Student: The target is the polymerase beta nucleotidyltransferase domain-containing protein from candidate division TM6 bacterium GW2011_GWF2_30_66.

Target sequence: MSLKPEYKEKILGILTVLFPTAKIYLFGSRAGDKHGEMSDIDIAIEDITEIEPRRMGEAKNMLGESLIPYKIDIVNFHKVSKEMQYFIKKDGILWKS

Starting binder: MKKSQIEELEKLERKFKKENKELGMFTYIMIRTLEESPPEIQKEIMENFLKFVELNHPEYAEEVKKLFEKIESQ

Predicted structure:
Amino acid sequence: MSLKPEYKEKILGILTVLFPTAKIYLFGSRAGDKHGEMSDIDIAIEDITEIEPRRMGEAKNMLGESLIPYKIDIVNFHKVSKEMQYFIKKDGILWKS
Amino acid sequence: MKKSQIEELEKLERKFKKENKELGMFTYIMIRTLEESPPEIQKEIMENFLKFVELNHPEYAEEVKKLFEKIESQ
């Protein structure tokens, strides 16, 4: 696992309160074997219900306040391309089911 | 969740807002999420919030735990 456990735990602590029914994936460069120390943290949120844009904004604001020293990008799984959805499911790491 | 229980959480949020920006913001969000969630999900939200406080704001953890135990007993 390429990310310090305390950062993962803090991100999950925030996202599981905001999206209590969602699956949460790490994807992108940090989900693979080859990445730099300064790579972005890419997170996908897959909920069974539609996620309101305001809720995504609140999540981004909380992550911005977290003092985690990396850029954290969150995306709504259902709003990305079908190709990206497949990549996330196939190669991503499921952080919360 | 009862209106009186939400009011107790709002008192906690007002205290935290004065003392710690991150915790105040997160407590507000937690309360709104509780209000939008069915009862079976509300317990999970509270458990996850307490875990966040224990990890990131341990000086507040016992206070949150005691309030949540009081709410669960009602």

Tutor: Every structure and outcome here is a computed prediction, untested by experiment.

Student: Does swapping the binder's Phe49 to Leu, Phe52 to Asn and Asn56 to Arg tend to improve or spoil binding?

Tutor: It tends to spoil predicted binding badly, and the mutant cannot be placed reliably. Phe52 originally covers target Lys10, Gly13 and Ile14, which small, polar Asn may do poorly. Arg56 could also repel target Lys10. Phe49 only grazes target Val17.

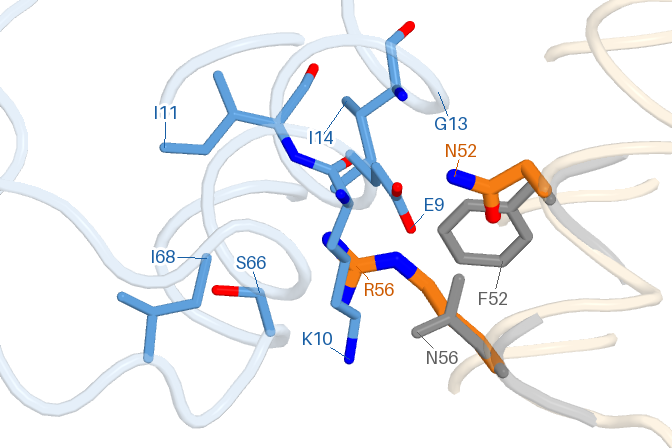
Phe52 to Asn and Asn56 to Arg, overlaid on the earlier pose near target Lys10, Gly13 and Ile14, with old side chains gray, new ones orange and target residues blue. Throughout, dashed lines are the polar contacts of just the one model drawn; some don't hold up in repeat predictions, and the text doesn't count them.

Student: With binder Phe26 to Thr and Arg32 to Tyr, is binding increased, decreased or unchanged?

Tutor: Greatly decreased in the prediction, with no dependable docking. Arg32 starts without a stable contact, whereas Phe26 rests against the hydrophobic Ile14, Val17 and Met62 of the target. Losing that ring is the likelier cause.

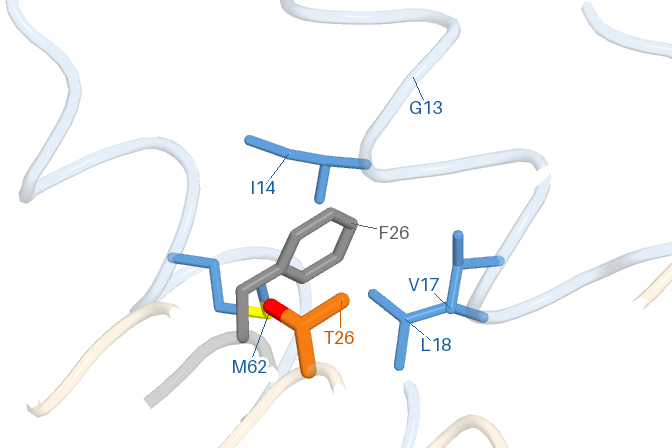
Phe26 to Thr, with target Ile14, Val17 and Met62.

Student: Are binder Lys21 to Phe and Leu55 to Asp expected to enhance or reduce affinity?

Tutor: They are expected to reduce it sharply, and the binding position becomes uncertain. Phe cannot replace Lys21's salt bridge to target Glu65. Leu55 brushes target Glu9, so Asp there may bring negative charges together.

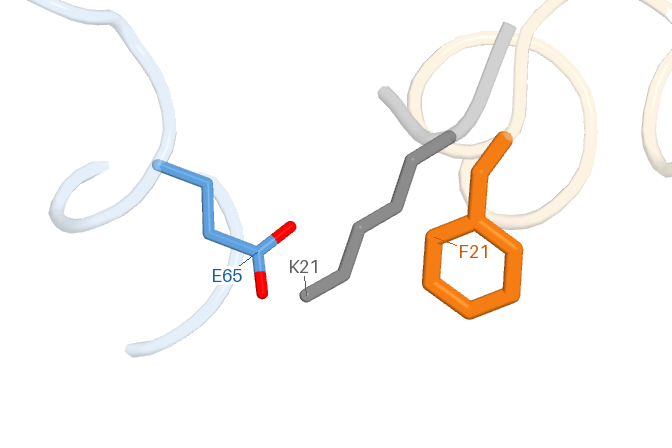
Lys21 to Phe, with target Glu65.

Student: Do binder Glu7 to Lys, Phe26 to Ala and Thr33 to His make a stronger partner than the running best?

Tutor: No, a far weaker predicted partner, without a trustworthy placement. Ala probably leaves the hydrophobic patch under Phe26 uncovered. His may also fit poorly where Thr33 touches target Pro20 and hydrogen-bonds to target Arg55. Glu7 has no lasting contact to lose.

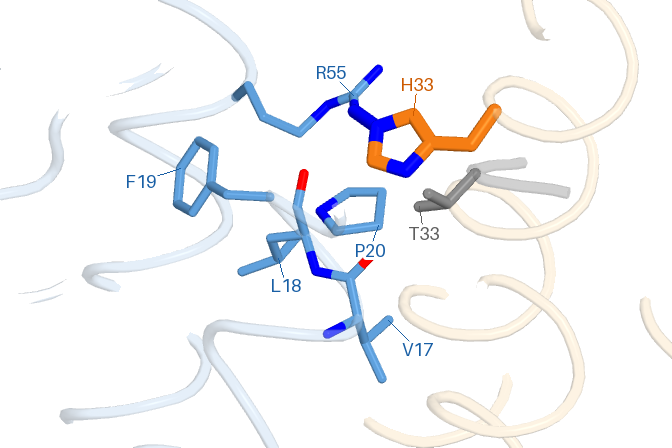
Thr33 to His, with target Pro20 and Arg55.

Student: What do binder Phe26 to Ser, Glu44 to Leu and Leu55 to Tyr do to binding?

Tutor: They greatly weaken predicted binding. Ser26 only skims target Met62 and gives up target Ile14 and Val17. Leu44 now leans on target Pro20, and Tyr55 on target Glu9, but these gains seem unable to make up for the missing ring.

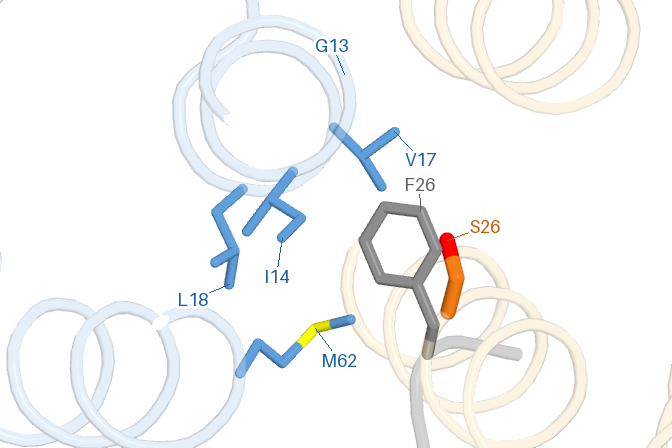
Phe26 to Ser, with target Ile14, Val17 and Met62.

Student: Do binder Leu55 to Lys and Leu67 to Val tend to help or harm?

Tutor: They help predicted binding, and this mutant becomes the running best. Lys55 lies against target Glu9, which Leu hardly reached, and their opposite charges plausibly suit each other. Binder Phe26 also gains target Leu18. Position 67 stays off the interface, though its share cannot be separated.

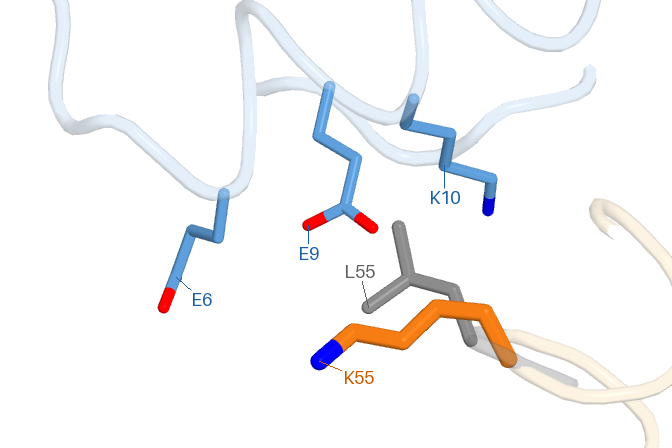
Leu55 to Lys, with target Glu6, Glu9 and Lys10.

Student: How would you classify binder Lys21 to Tyr, Arg32 to Val and Asn56 to Asp?

Tutor: Predicted binding is decreased. Tyr21 loses target Glu65. Val32 removes a positive charge near target Arg54 and Arg55, but also a salt bridge that Arg32 makes with target Glu58 in the running best. Asp56 gains a bridge to target Lys10, apparently too little compensation.

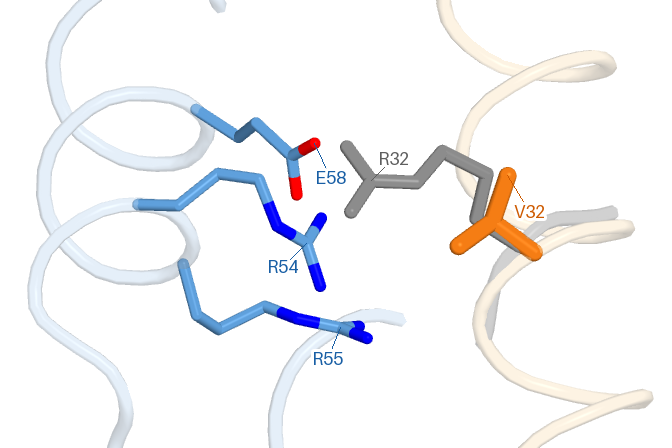
Arg32 to Val, with target Arg54, Arg55 and Glu58.

Student: Should binder Met25 to Gln and Ile45 to Leu enhance or reduce affinity?

Tutor: They are expected to reduce it. Met25 lies along target Asn61, Met62 and Glu65, while Gln makes only glancing contact. Leu45 keeps Ile's contact with target Pro20, so I suspect the loss of Met's flexible, nonpolar chain matters more.

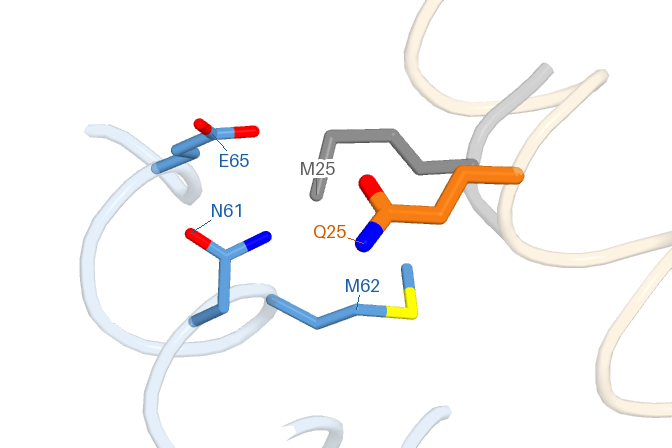
Met25 to Gln, with target Asn61, Met62 and Glu65.

Student: Do binder Glu8 to Leu, Ile41 to Leu and Ile71 to Val give the target a stronger partner?

Tutor: Yes, a stronger one in the prediction, and all these swaps carry forward. The contacts don't readily explain it. Positions 8 and 71 have no stable target contact, and Leu41 keeps target Thr21 while losing Pro20. Binder Arg32 no longer sits near the like-charged target Arg55, which may help.

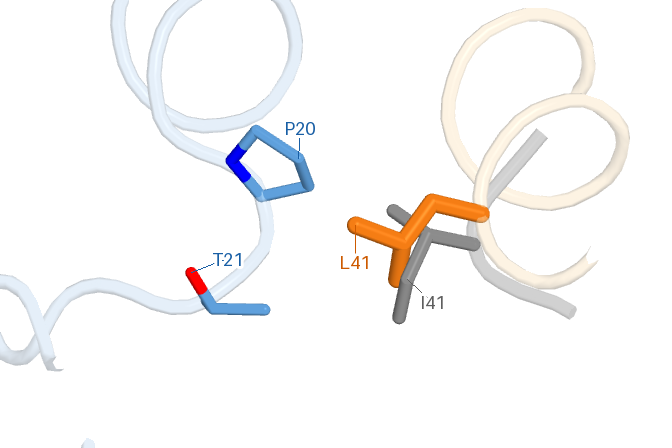
Ile41 to Leu, with target Pro20 and Thr21.

Student: What happens to binding with binder Glu22 to Val, Thr33 to Glu and Phe52 to His?

Tutor: It is predicted to weaken drastically, with no reliable arrangement. Val cannot keep Glu22's salt bridge to target Lys10. The swaps also alter Thr33, which hydrogen-bonds to target Arg55, and put a more polar ring beside target Ile14. Any of these could contribute.

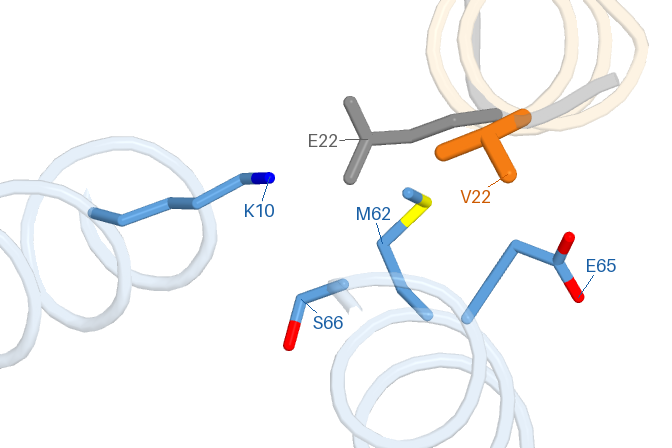
Glu22 to Val, overlaid on the earlier pose near target Lys10, Met62 and Glu65.

Student: Do binder Met30 to Glu, Glu44 to Ile and Phe49 to Trp tend to improve or spoil things?

Tutor: They spoil predicted binding severely, leaving the docking in doubt. Met30 rests on target Val17, where Glu would press a charge against a nonpolar side chain. Glu44 and Phe49 only brush target Pro20 and Val17 respectively, though bulky Trp might crowd its surroundings.

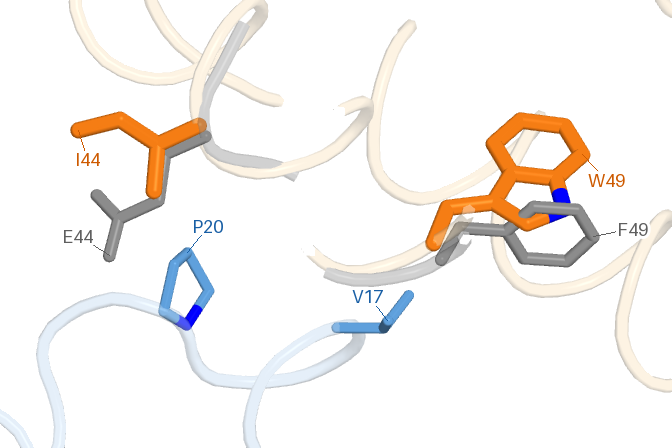
Glu44 to Ile and Phe49 to Trp, overlaid on the earlier pose near target Val17 and Pro20.

Student: Is binding increased, decreased or unchanged by binder Asn48 to Gln and Phe49 to Pro?

Tutor: Heavily decreased in the prediction, again without a credible placement. Asn48 hydrogen-bonds to the backbone of target Thr16, and longer Gln may not match that geometry. Pro49 lacks a backbone NH and could distort the binder's third helix.

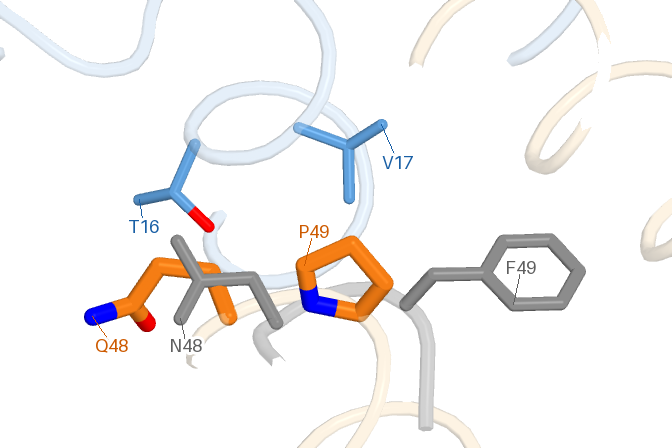
Asn48 to Gln and Phe49 to Pro, with target Thr16 and Val17.

Student: What is expected for affinity from binder Phe26 to Leu and Phe52 to His?

Tutor: A large reduction is expected. Leu26 keeps target Val17 and Met62 but loses Ile14 and Leu18. His52 keeps only target Gly13, losing Lys10 and Ile14. Both positions let go of target Ile14, which suggests that covering it matters.

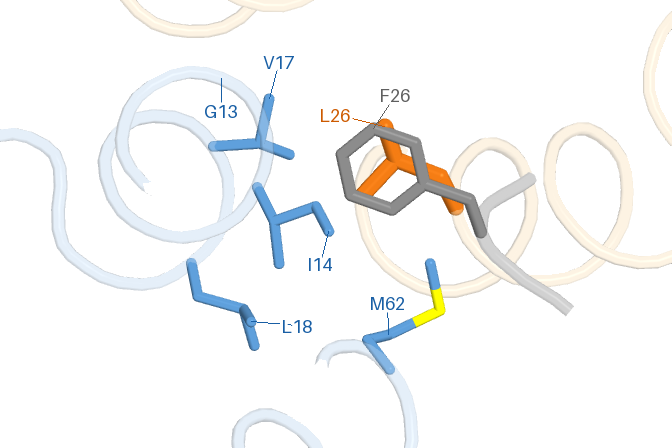
Phe26 to Leu, with target Ile14, Val17, Leu18 and Met62.

Student: Do binder Lys21 to Asp and Phe52 to Tyr make a stronger partner than the running best?

Tutor: No, a weaker predicted one. Tyr52 preserves the ring's contacts with target Lys10, Gly13 and Ile14. Asp21, however, loses target Glu65, whose charge it now shares, and binder Glu22 loses its bridge to target Lys10. The missing charge pairs are the likelier explanation.

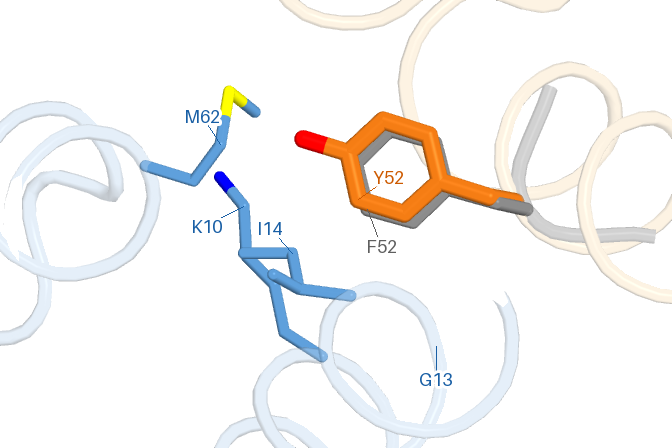
Phe52 to Tyr, with target Lys10, Gly13 and Ile14.

Student: What do binder Lys21 to Leu, Phe26 to Met and Lys55 to Phe do?

Tutor: They weaken predicted binding. Leu21 drops the salt bridge to target Glu65. Phe55 touches target Glu6 and Glu9 but cannot form Lys55's bridge to the latter. Met26 loses target Leu18 yet retains Ile14, Val17 and Met62, perhaps explaining why this setback is milder than with other replacements for Phe26.

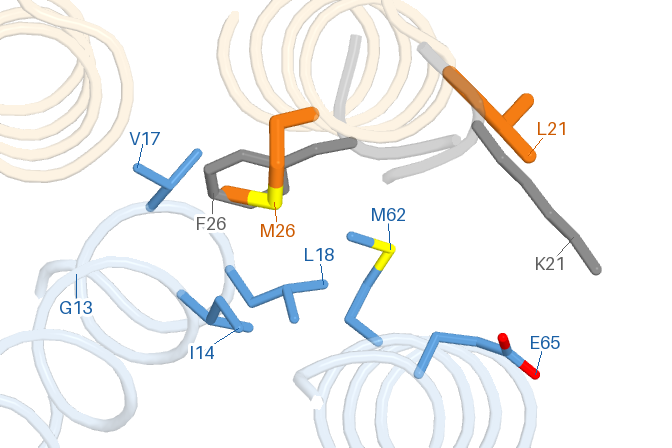
Phe26 to Met and Lys21 to Leu, with target Ile14, Val17, Met62 and Glu65.

Student: Do binder Glu22 to Ser and Phe26 to Leu tend to improve or spoil binding?

Tutor: They spoil it greatly in the prediction. Ser22 gives up the bridge to target Lys10 and the contact with target Glu65, and scarcely reaches target Met62. Leu26 again misses target Ile14 and Leu18, suggesting that this spot needs reach as well as nonpolar character.

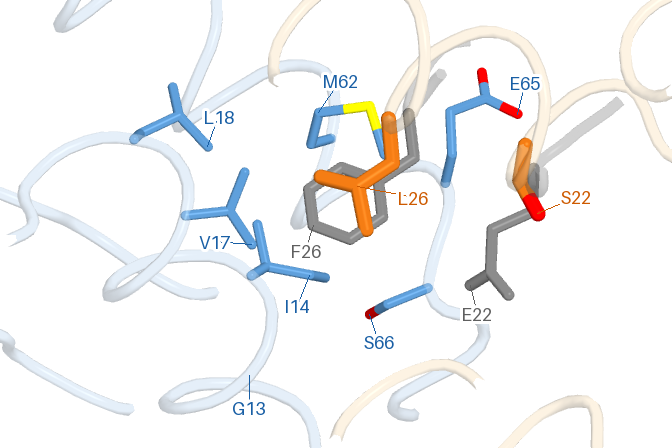
Glu22 to Ser and Phe26 to Leu, with target Ile14, Leu18, Met62 and Glu65.

Student: How would you classify binder Arg32 to Tyr and Thr33 to Val?

Tutor: Predicted binding is increased, and both swaps are kept. Arg32 sat near the like-charged target Arg54. Neutral Tyr lies against target Arg54, Arg55 and Glu58 and hydrogen-bonds to that Arg55's backbone. Val33 gives up Thr's hydrogen bond but still touches target Arg55 and adds Leu18. Binder Tyr28 also gains a hydrogen bond to target Arg54.

Neither swap is tested alone, but Tyr32's earlier poor showing probably reflects the accompanying loss of Phe26.

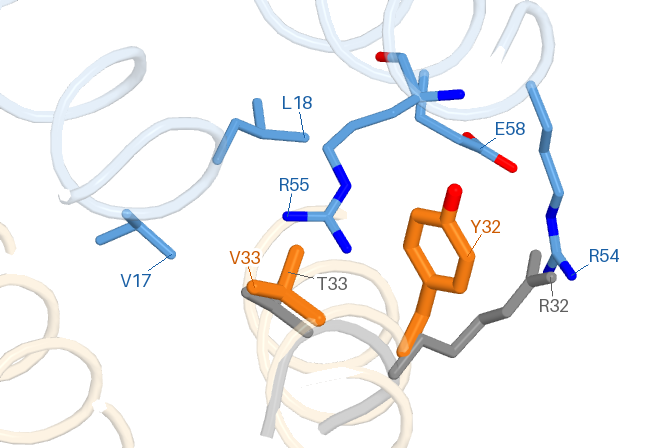
Arg32 to Tyr and Thr33 to Val, with target Leu18, Arg54, Arg55 and Glu58.

Student: Which design is best overall?

Tutor: That last mutant, predicted to bind far better than the start, with a confidently modelled interface. It carries Glu8 to Leu, Arg32 to Tyr, Thr33 to Val, Ile41 to Leu, Leu55 to Lys, Leu67 to Val and Ile71 to Val.

Final binder: MKKSQIELLEKLERKFKKENKELGMFTYIMIYVLEESPPELQKEIMENFLKFVEKNHPEYAEEVKKVFEKVESQ

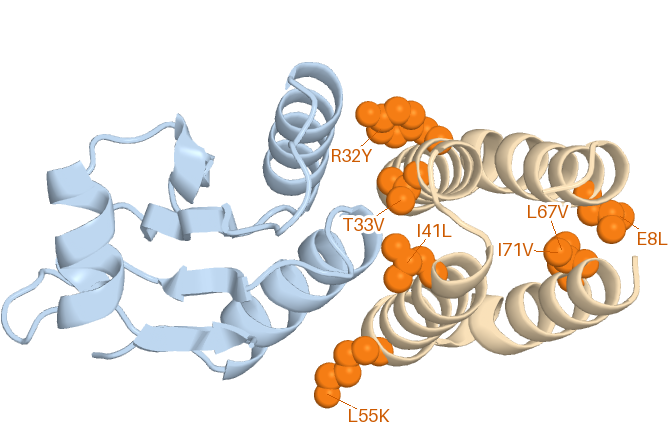
The final complex, with the target pale blue, the binder pale orange and side chains that differ from the start as orange spheres.

Student: What does this target want from a binder?

Tutor: The predictions favor large nonpolar side chains from the binder's second and third helices over target Ile14, Val17, Leu18 and Met62. Phe26 and Phe52 appear central, supported by Met25, Ile29, Met30 and Val33.

Around that core, they favor complementary charges: binder Lys21 with target Glu65, binder Glu22 with target Lys10, binder Glu36 with target Arg55, and binder Lys55 with target Glu9. Binder Tyr32 offers a neutral ring to the target's arginines, and binder Asn48 a short amide to the backbone of target Thr16.

They disfavor small or polar replacements in the core, lost salt bridges, like charges facing each other, and proline within a contacting helix. Because the swaps come in groups, each single-position preference remains an inference.